Researcher: The target is Cas2, a CRISPR-associated endoribonuclease from Thermodesulfobacteriota. The site spans several strands and their neighbouring loops and helices, and the binder is a 72-residue minibinder.

Target sequence: MSELWVITYDISNDKARREVADCLKNYGQRVQYSIFECHISRTELTRLRSEIVSRIEKDDSVRYYFVCKWCEQKIGRQGRGKLTADPDFFRL

Starting binder: SGGLTEEDMLRLLLLFQSHAQEVEDPEDRRVAKANLRRFMRDAEEFRRRKGIRFSSETKEAIAEGERILRSS

Predicted structure:
């Protein structure tokens, strides 16, 4: 069963940051500079976390936020179901 | 694409606040507030790690998030 995950990252090394973003593109879509929306199963999330941890360092940060079904539907009704680069979408 | 910015954090903060304020179902509200609570901790960690001062807009959003978490 796929669920919506909002994933953020703060990685200072340029190569590592690029590699993490490339990894995330296999699972979802970038909606802001360092934010992805991924509709994935818990099994896929486990795989994604494993792939990311191998590319980051102790001081790097990657955070995974589960978005409930109601919240997912609200985002979809106000747009195409994605966080966008358009600031007006974030003015909920 | 880059690392996390204050603008990224502000947008997520406002998003999670909107979720926590607007959801009515008790179980979904618990999830929404948990996201907001976790993100508030992550935002403070970001501030400390970067050694920065947040903008007044971000500070106001943080204060509102704290109010929302206290209101239940």
């Amino acid at each position: 069963m796929s669920e919506l995950w909002v994933i953020t990252y703060d990685i200072s090394n340029d190569k590592a940051r690029r590699e993490v973003a490339d990894c995330l593109k296999n699972y979802g879509q970038r909606v802001q500079y360092s934010i992805f929306e991924c509709h994935i199963s818990r099994t896929e999330l486990t795989r994604l976390r494993s792939e990311i941890v191998s590319r980051i360092e102790k001081d790097d940060s990657v955070r995974y936020y589960f978005v409930c079904k109601w919240c997912e539907q609200k985002i979809g009704r106000q747009g195409r179901g994605k966080l966008t680069a358009d600031p007006d979408f974030f003015r909920l | 694409s880059g690392g996390l910015t204050e603008e990224d954090m502000l947008r997520l903060l406002l998003l999670f606040q909107s979720h926590a304020q607007e959801v009515e179902d008790p179980e979904d509200r618990r999830v929404a507030k948990a996201n907001l609570r976790r993100f508030m901790r992550d935002a403070e960690e970001f501030r400390r790690r970067k050694g920065i001062r947040f903008s007044s807009e971000t500070k106001e959003a943080i204060a509102e998030g704290e109010r929302i978490l206290r209101s239940s």

Modeller: The structures and every shift in binding come from computation, not experiment.

Researcher: What happens with the binder changes L4V, L12Q and E22D?

Modeller: The combination is predicted to be severely damaging. Originally, L4 lies against target D10, L12 against target T8 and I35, and E22 pairs with target K74. The variant cannot be placed reliably, so no single change can be blamed, and the starting design remains the current lead.

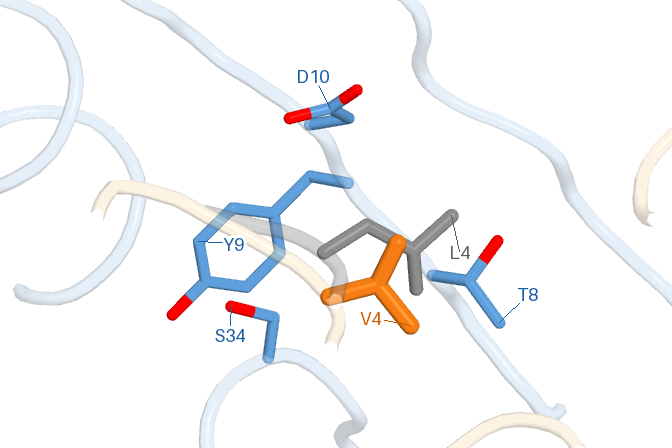
L4V near target T8, Y9, D10 and S34, with the old side chain gray, the new one orange and target residues blue. Throughout, dashed lines are the polar contacts of just the one model drawn; only those that persist from model to model count as bonds in the text.

Researcher: And G3R, in the binder's opening loop?

Modeller: That ranks far better and becomes the current lead. Glycine only grazes the target, whereas arginine forms a salt bridge with target D10, hydrogen-bonds to the I11 backbone and rests against I11, S12 and R17. Filling this space plausibly helps, despite R17's like charge.

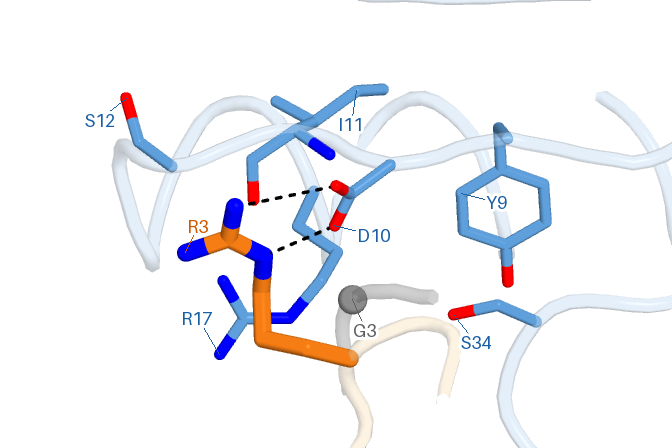
G3R beside target D10, I11, S12 and R17.

Researcher: What about D8Y, E45Y and K50N?

Modeller: They are predicted to be strongly deleterious, leaving no dependable pose. D8 touches target I35 in the current lead, while E45 and K50 pair with target R63 and D10. Removing those charges may contribute.

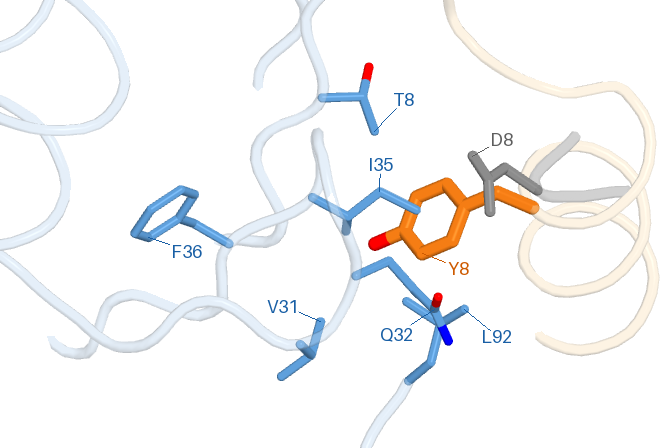
D8Y near target Q32 and I35, with the variant overlaid on the earlier pose.

Researcher: Next come G2A, L15I and R38Q.

Modeller: This set is predicted to be advantageous and is carried forward. A2 keeps the backbone hydrogen bond to target S34 and adds contact with Y33. In the first helix, position 15 trades target L92 for F90. In the second, Q38 loses arginine's bond to the target Y64 backbone. The new nonpolar contacts may outweigh that loss.

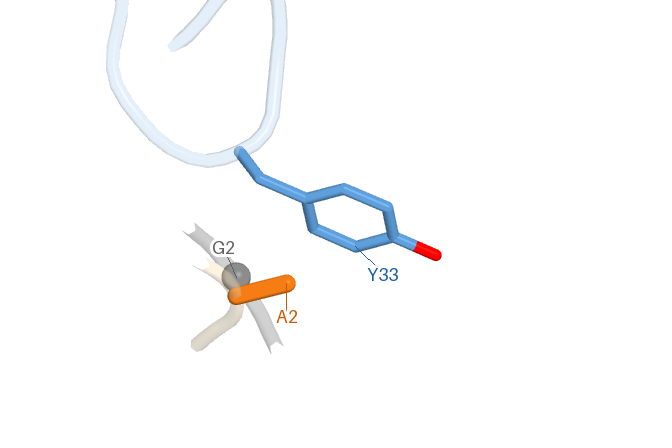
G2A next to target Y33.

Researcher: How do L12M, E22S and D28W fare?

Modeller: The variant ranks worse. M12 reaches beyond target I35 to T8, Y65 and F90, and W28 beyond target C68 to F66 and W70. However, S22 gives up the target K74 salt bridge and W70 contact. Added bulk may not compensate, although the changes cannot be separated.

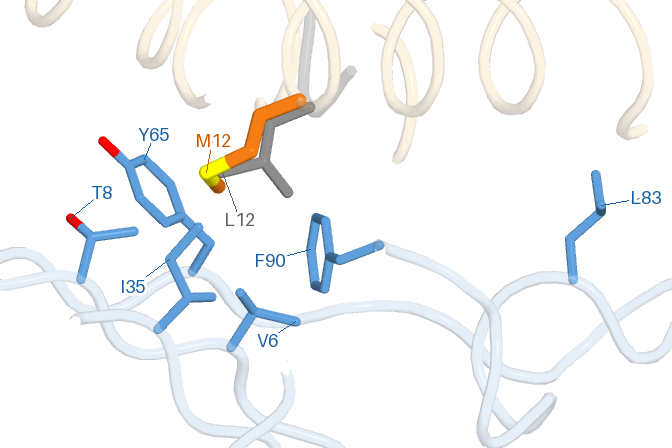
L12M among target T8, I35, Y65 and F90.

Researcher: Suppose the binder takes A2E, D8K and N35T.

Modeller: Together they are predicted to be beneficial, giving a new current lead. E2 retains alanine's contacts and adds a salt bridge to target R17. Position 8 leaves target I35 to touch Q32 and hydrogen-bond to the Y33 backbone. T35 keeps the bond to the target F66 backbone and gains Y65. Better polar pairing is plausible, but the credit is shared.

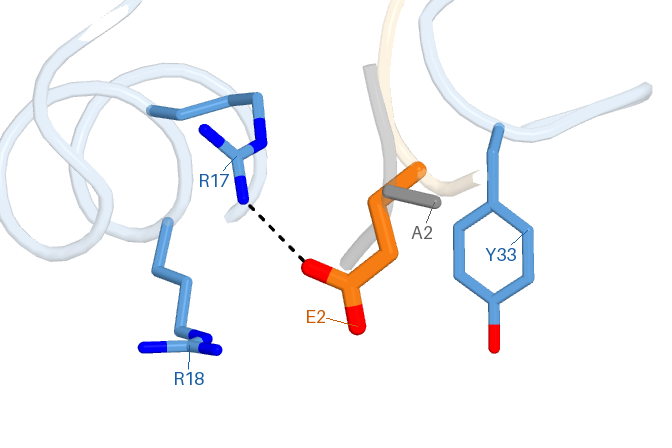
A2E near target R17, R18 and Y33.

Researcher: What does L4G do alone?

Modeller: It ranks far worse. Leucine sits against target T8 and D10, its backbone bonded to S34. Glycine holds no lasting contact, and the binder adopts another pose. The side chain probably anchors this loop, which glycine also makes more flexible.

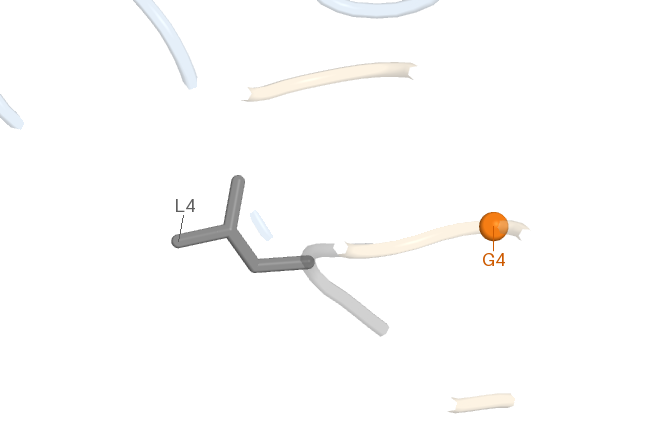
L4G with the old binder overlaid on the new pose, and no target residue close enough to draw.

Researcher: And L4F with E22D and R49W?

Modeller: The predicted effect is neutral, so the current lead stands. F4 preserves leucine's contacts and also reaches target I35, while the shorter D22 still pairs with target K74. W49 exchanges the target D10 salt bridge for contact with D59. Gains and losses may cancel.

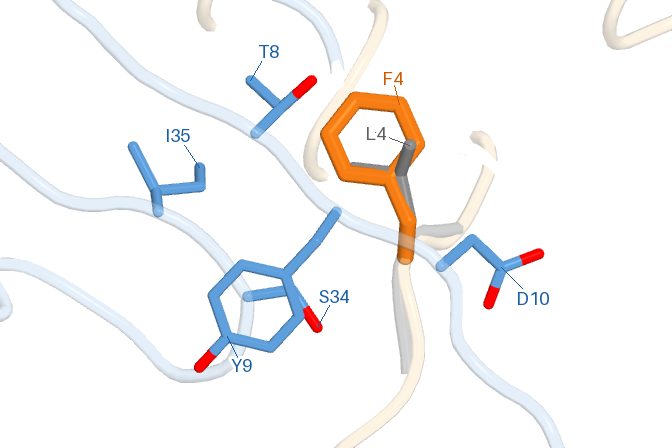
L4F beside target T8, D10, S34 and I35.

Researcher: What about F39E, in the second helix?

Modeller: It is predicted to be highly damaging, and no reliable complex emerges. Phenylalanine lies against the ring of target Y65. Glutamate probably suits that spot poorly because burying a charge costs its favorable interactions with water.

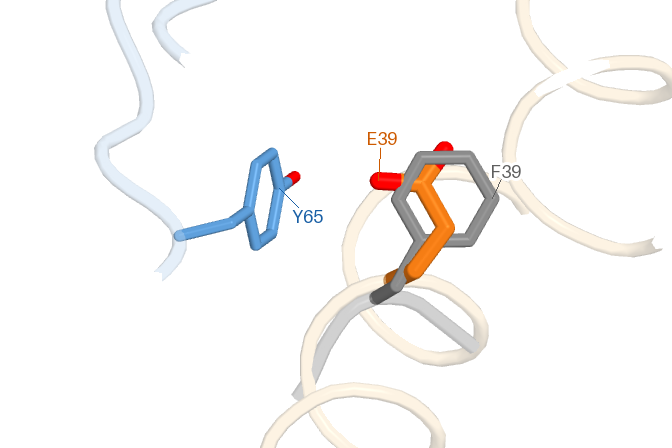
F39E near target Y65, with the variant overlaid on the earlier pose.

Researcher: Then R3K, F16L and F46D?

Modeller: These rank much worse, and the pose moves. K3 keeps none of arginine's contacts, and L16 only brushes target V6 and T84, where phenylalanine nestles against V6 and Y65. D46 gains a salt bridge to target R63, but the binder's opening loop loses much of its hold. Preserving the charge at position 3 is not enough here.

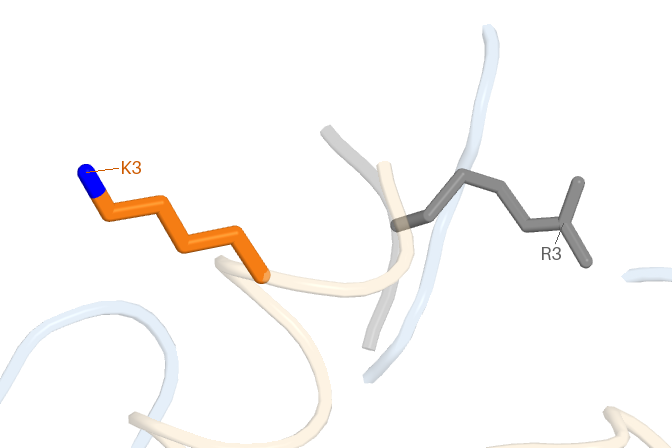
R3K with the old binder overlaid on the new pose, and no target residue within drawing range.

Researcher: How about L4E, H19E and T35V?

Modeller: The prediction is strongly deleterious, with no trustworthy placement. Glutamate replaces both the leucine beside acidic target D10 and the histidine against target C71 and I75, so repulsion or buried charge could be responsible. Valine also removes the hydroxyl of T35, which neighbours target Y65 and F66.

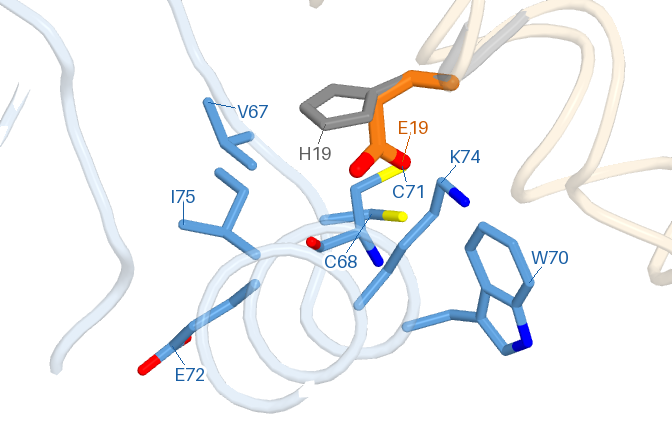
H19E near target C71 and I75, with the variant overlaid on the earlier pose.

Researcher: What follows from L4I, K8Y and F16Y?

Modeller: The variant ranks far worse. In a shifted pose, I4 leaves target T8 and D10 for Q32. Y8 leaves target Q32 and Y33 for a nonpolar patch including V6 and F90, and Y16 trades its packing for a bond to the target F66 backbone. Binder E2 loses its contacts, so the gains seem to come at the loop's expense.

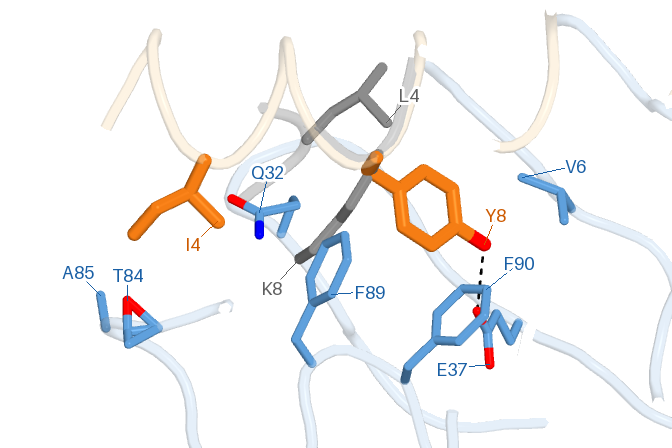
K8Y and L4I near target V6, Q32, E37 and F90, with the old binder overlaid on the new pose.

Researcher: And D28H, D42T and F46L?

Modeller: They are predicted to be very damaging, and the binder's position becomes uncertain. In the current lead, D28 touches target C68 and F46 scarcely meets the target. D42 forms a salt bridge with target R63 and a hydrogen bond with Y65, making its loss a plausible but unproven cause.

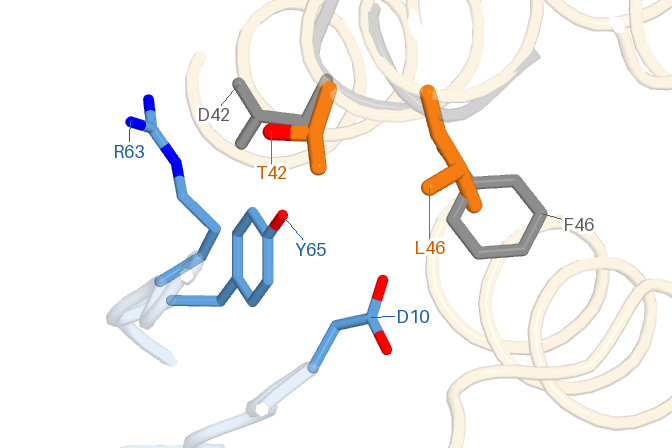
D42T and F46L near target D10, R63 and Y65, with the variant overlaid on the earlier pose.

Researcher: What does R3L do by itself?

Modeller: It is predicted to be tolerated, without displacing the current lead. Leucine loses the bonds to target D10 and I11 but still leans on R17, now without like-charge repulsion. This suggests that occupying the space matters more than the salt bridge.

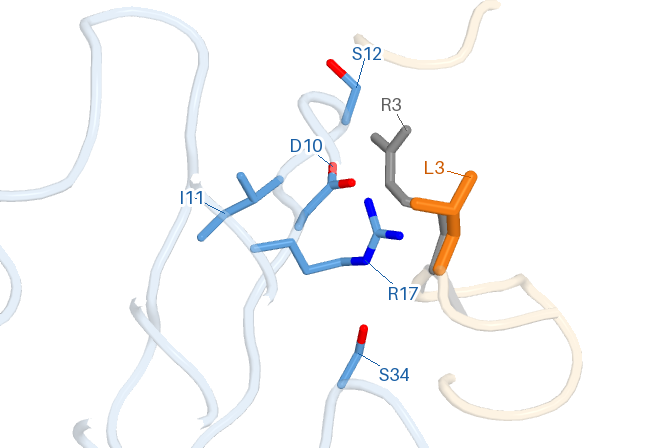
R3L beside target D10, I11, S12 and R17.

Researcher: And V23A, between the binder's helices?

Modeller: It ranks about level, so valine stays. Alanine still touches target W70, and binder D28 now meets that ring too. A small side chain appears sufficient.

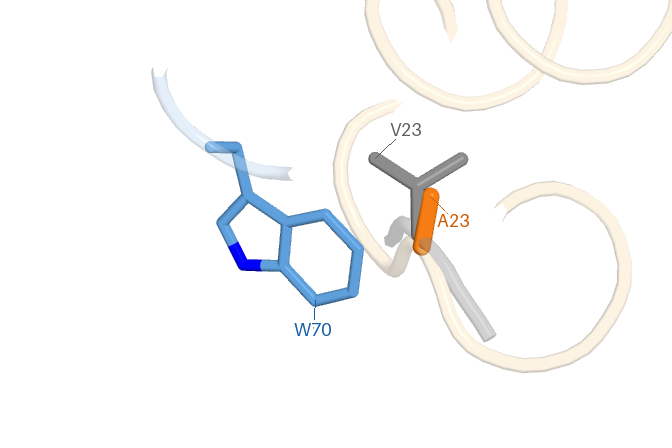
V23A against target W70.

Researcher: What about L4D, K8S and L12F?

Modeller: These are predicted to be severely deleterious, yielding no credible pose. Aspartate would put negative charge beside target D10, serine may fall short of target Q32 and Y33, and phenylalanine could crowd leucine's place against target I35 and F90. Any could contribute.

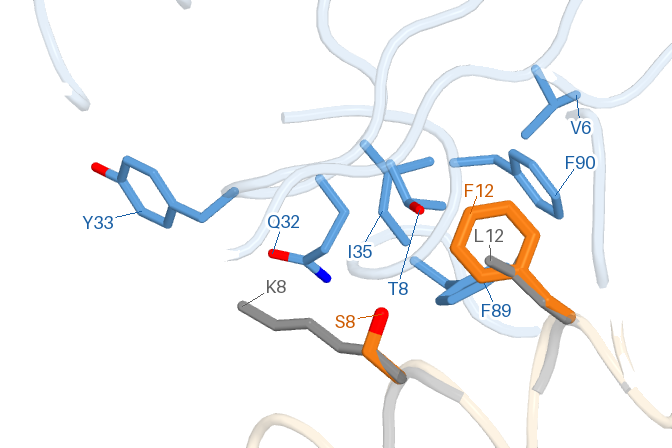
L12F and K8S near target Q32, Y33, I35 and F90, with the variant overlaid on the earlier pose.

Researcher: And E7P, F39L and R53E?

Modeller: Their predicted effect is neutral, and they are not kept. Positions 7 and 53 have no persistent target contact before or after. L39 maintains the contact with target Y65, suggesting that nonpolar character matters more there than an aromatic ring.

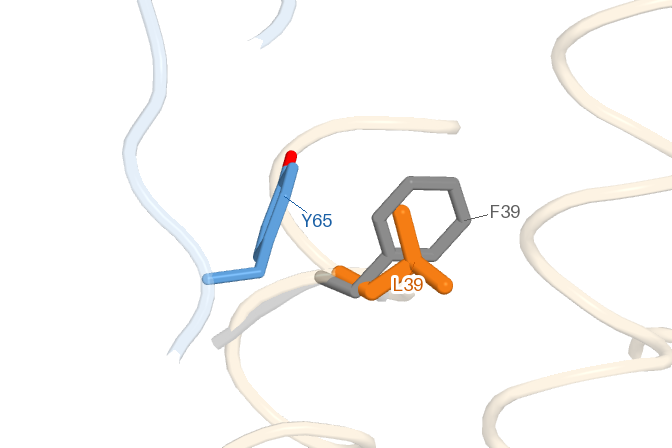
F39L against target Y65.

Researcher: Which design is best overall?

Modeller: The current lead, carrying G2E, G3R, D8K, L15I, N35T and R38Q relative to the start. It ranks far better than the starting design, with a confidently predicted interface.

Final binder: SERLTEEKMLRLLLIFQSHAQEVEDPEDRRVAKATLRQFMRDAEEFRRRKGIRFSSETKEAIAEGERILRSS

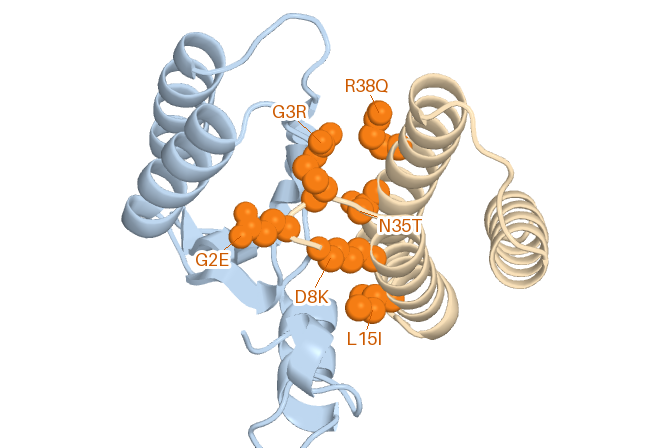
The final complex, with the target pale blue, the binder pale orange and side chains that differ from the start as orange spheres.

Researcher: So what does this target want from a binder?

Modeller: The predictions favor an opening loop anchored around target D10, R17 and S34, with arginine or leucine at binder position 3 and a large nonpolar residue, such as leucine or phenylalanine, at 4. They also favor phenylalanine or leucine at 39, against target Y65. Single changes give the clearest evidence at these positions.

With support only from grouped changes and modelled contacts, they favor nonpolar residues at binder positions 12, 15 and 16 against target V6, I35, Y65, F89 and F90. Acids at 2, 22 and 42 complement target R17, K74 and R63, while binder K8 and T35 bond to the target's backbone.

The predictions disfavor glycine at binder positions 3 or 4 and glutamate at 39, and less certainly, acids at 4 or 19. Extra contacts are no guarantee of a better design, especially when the opening loop is displaced.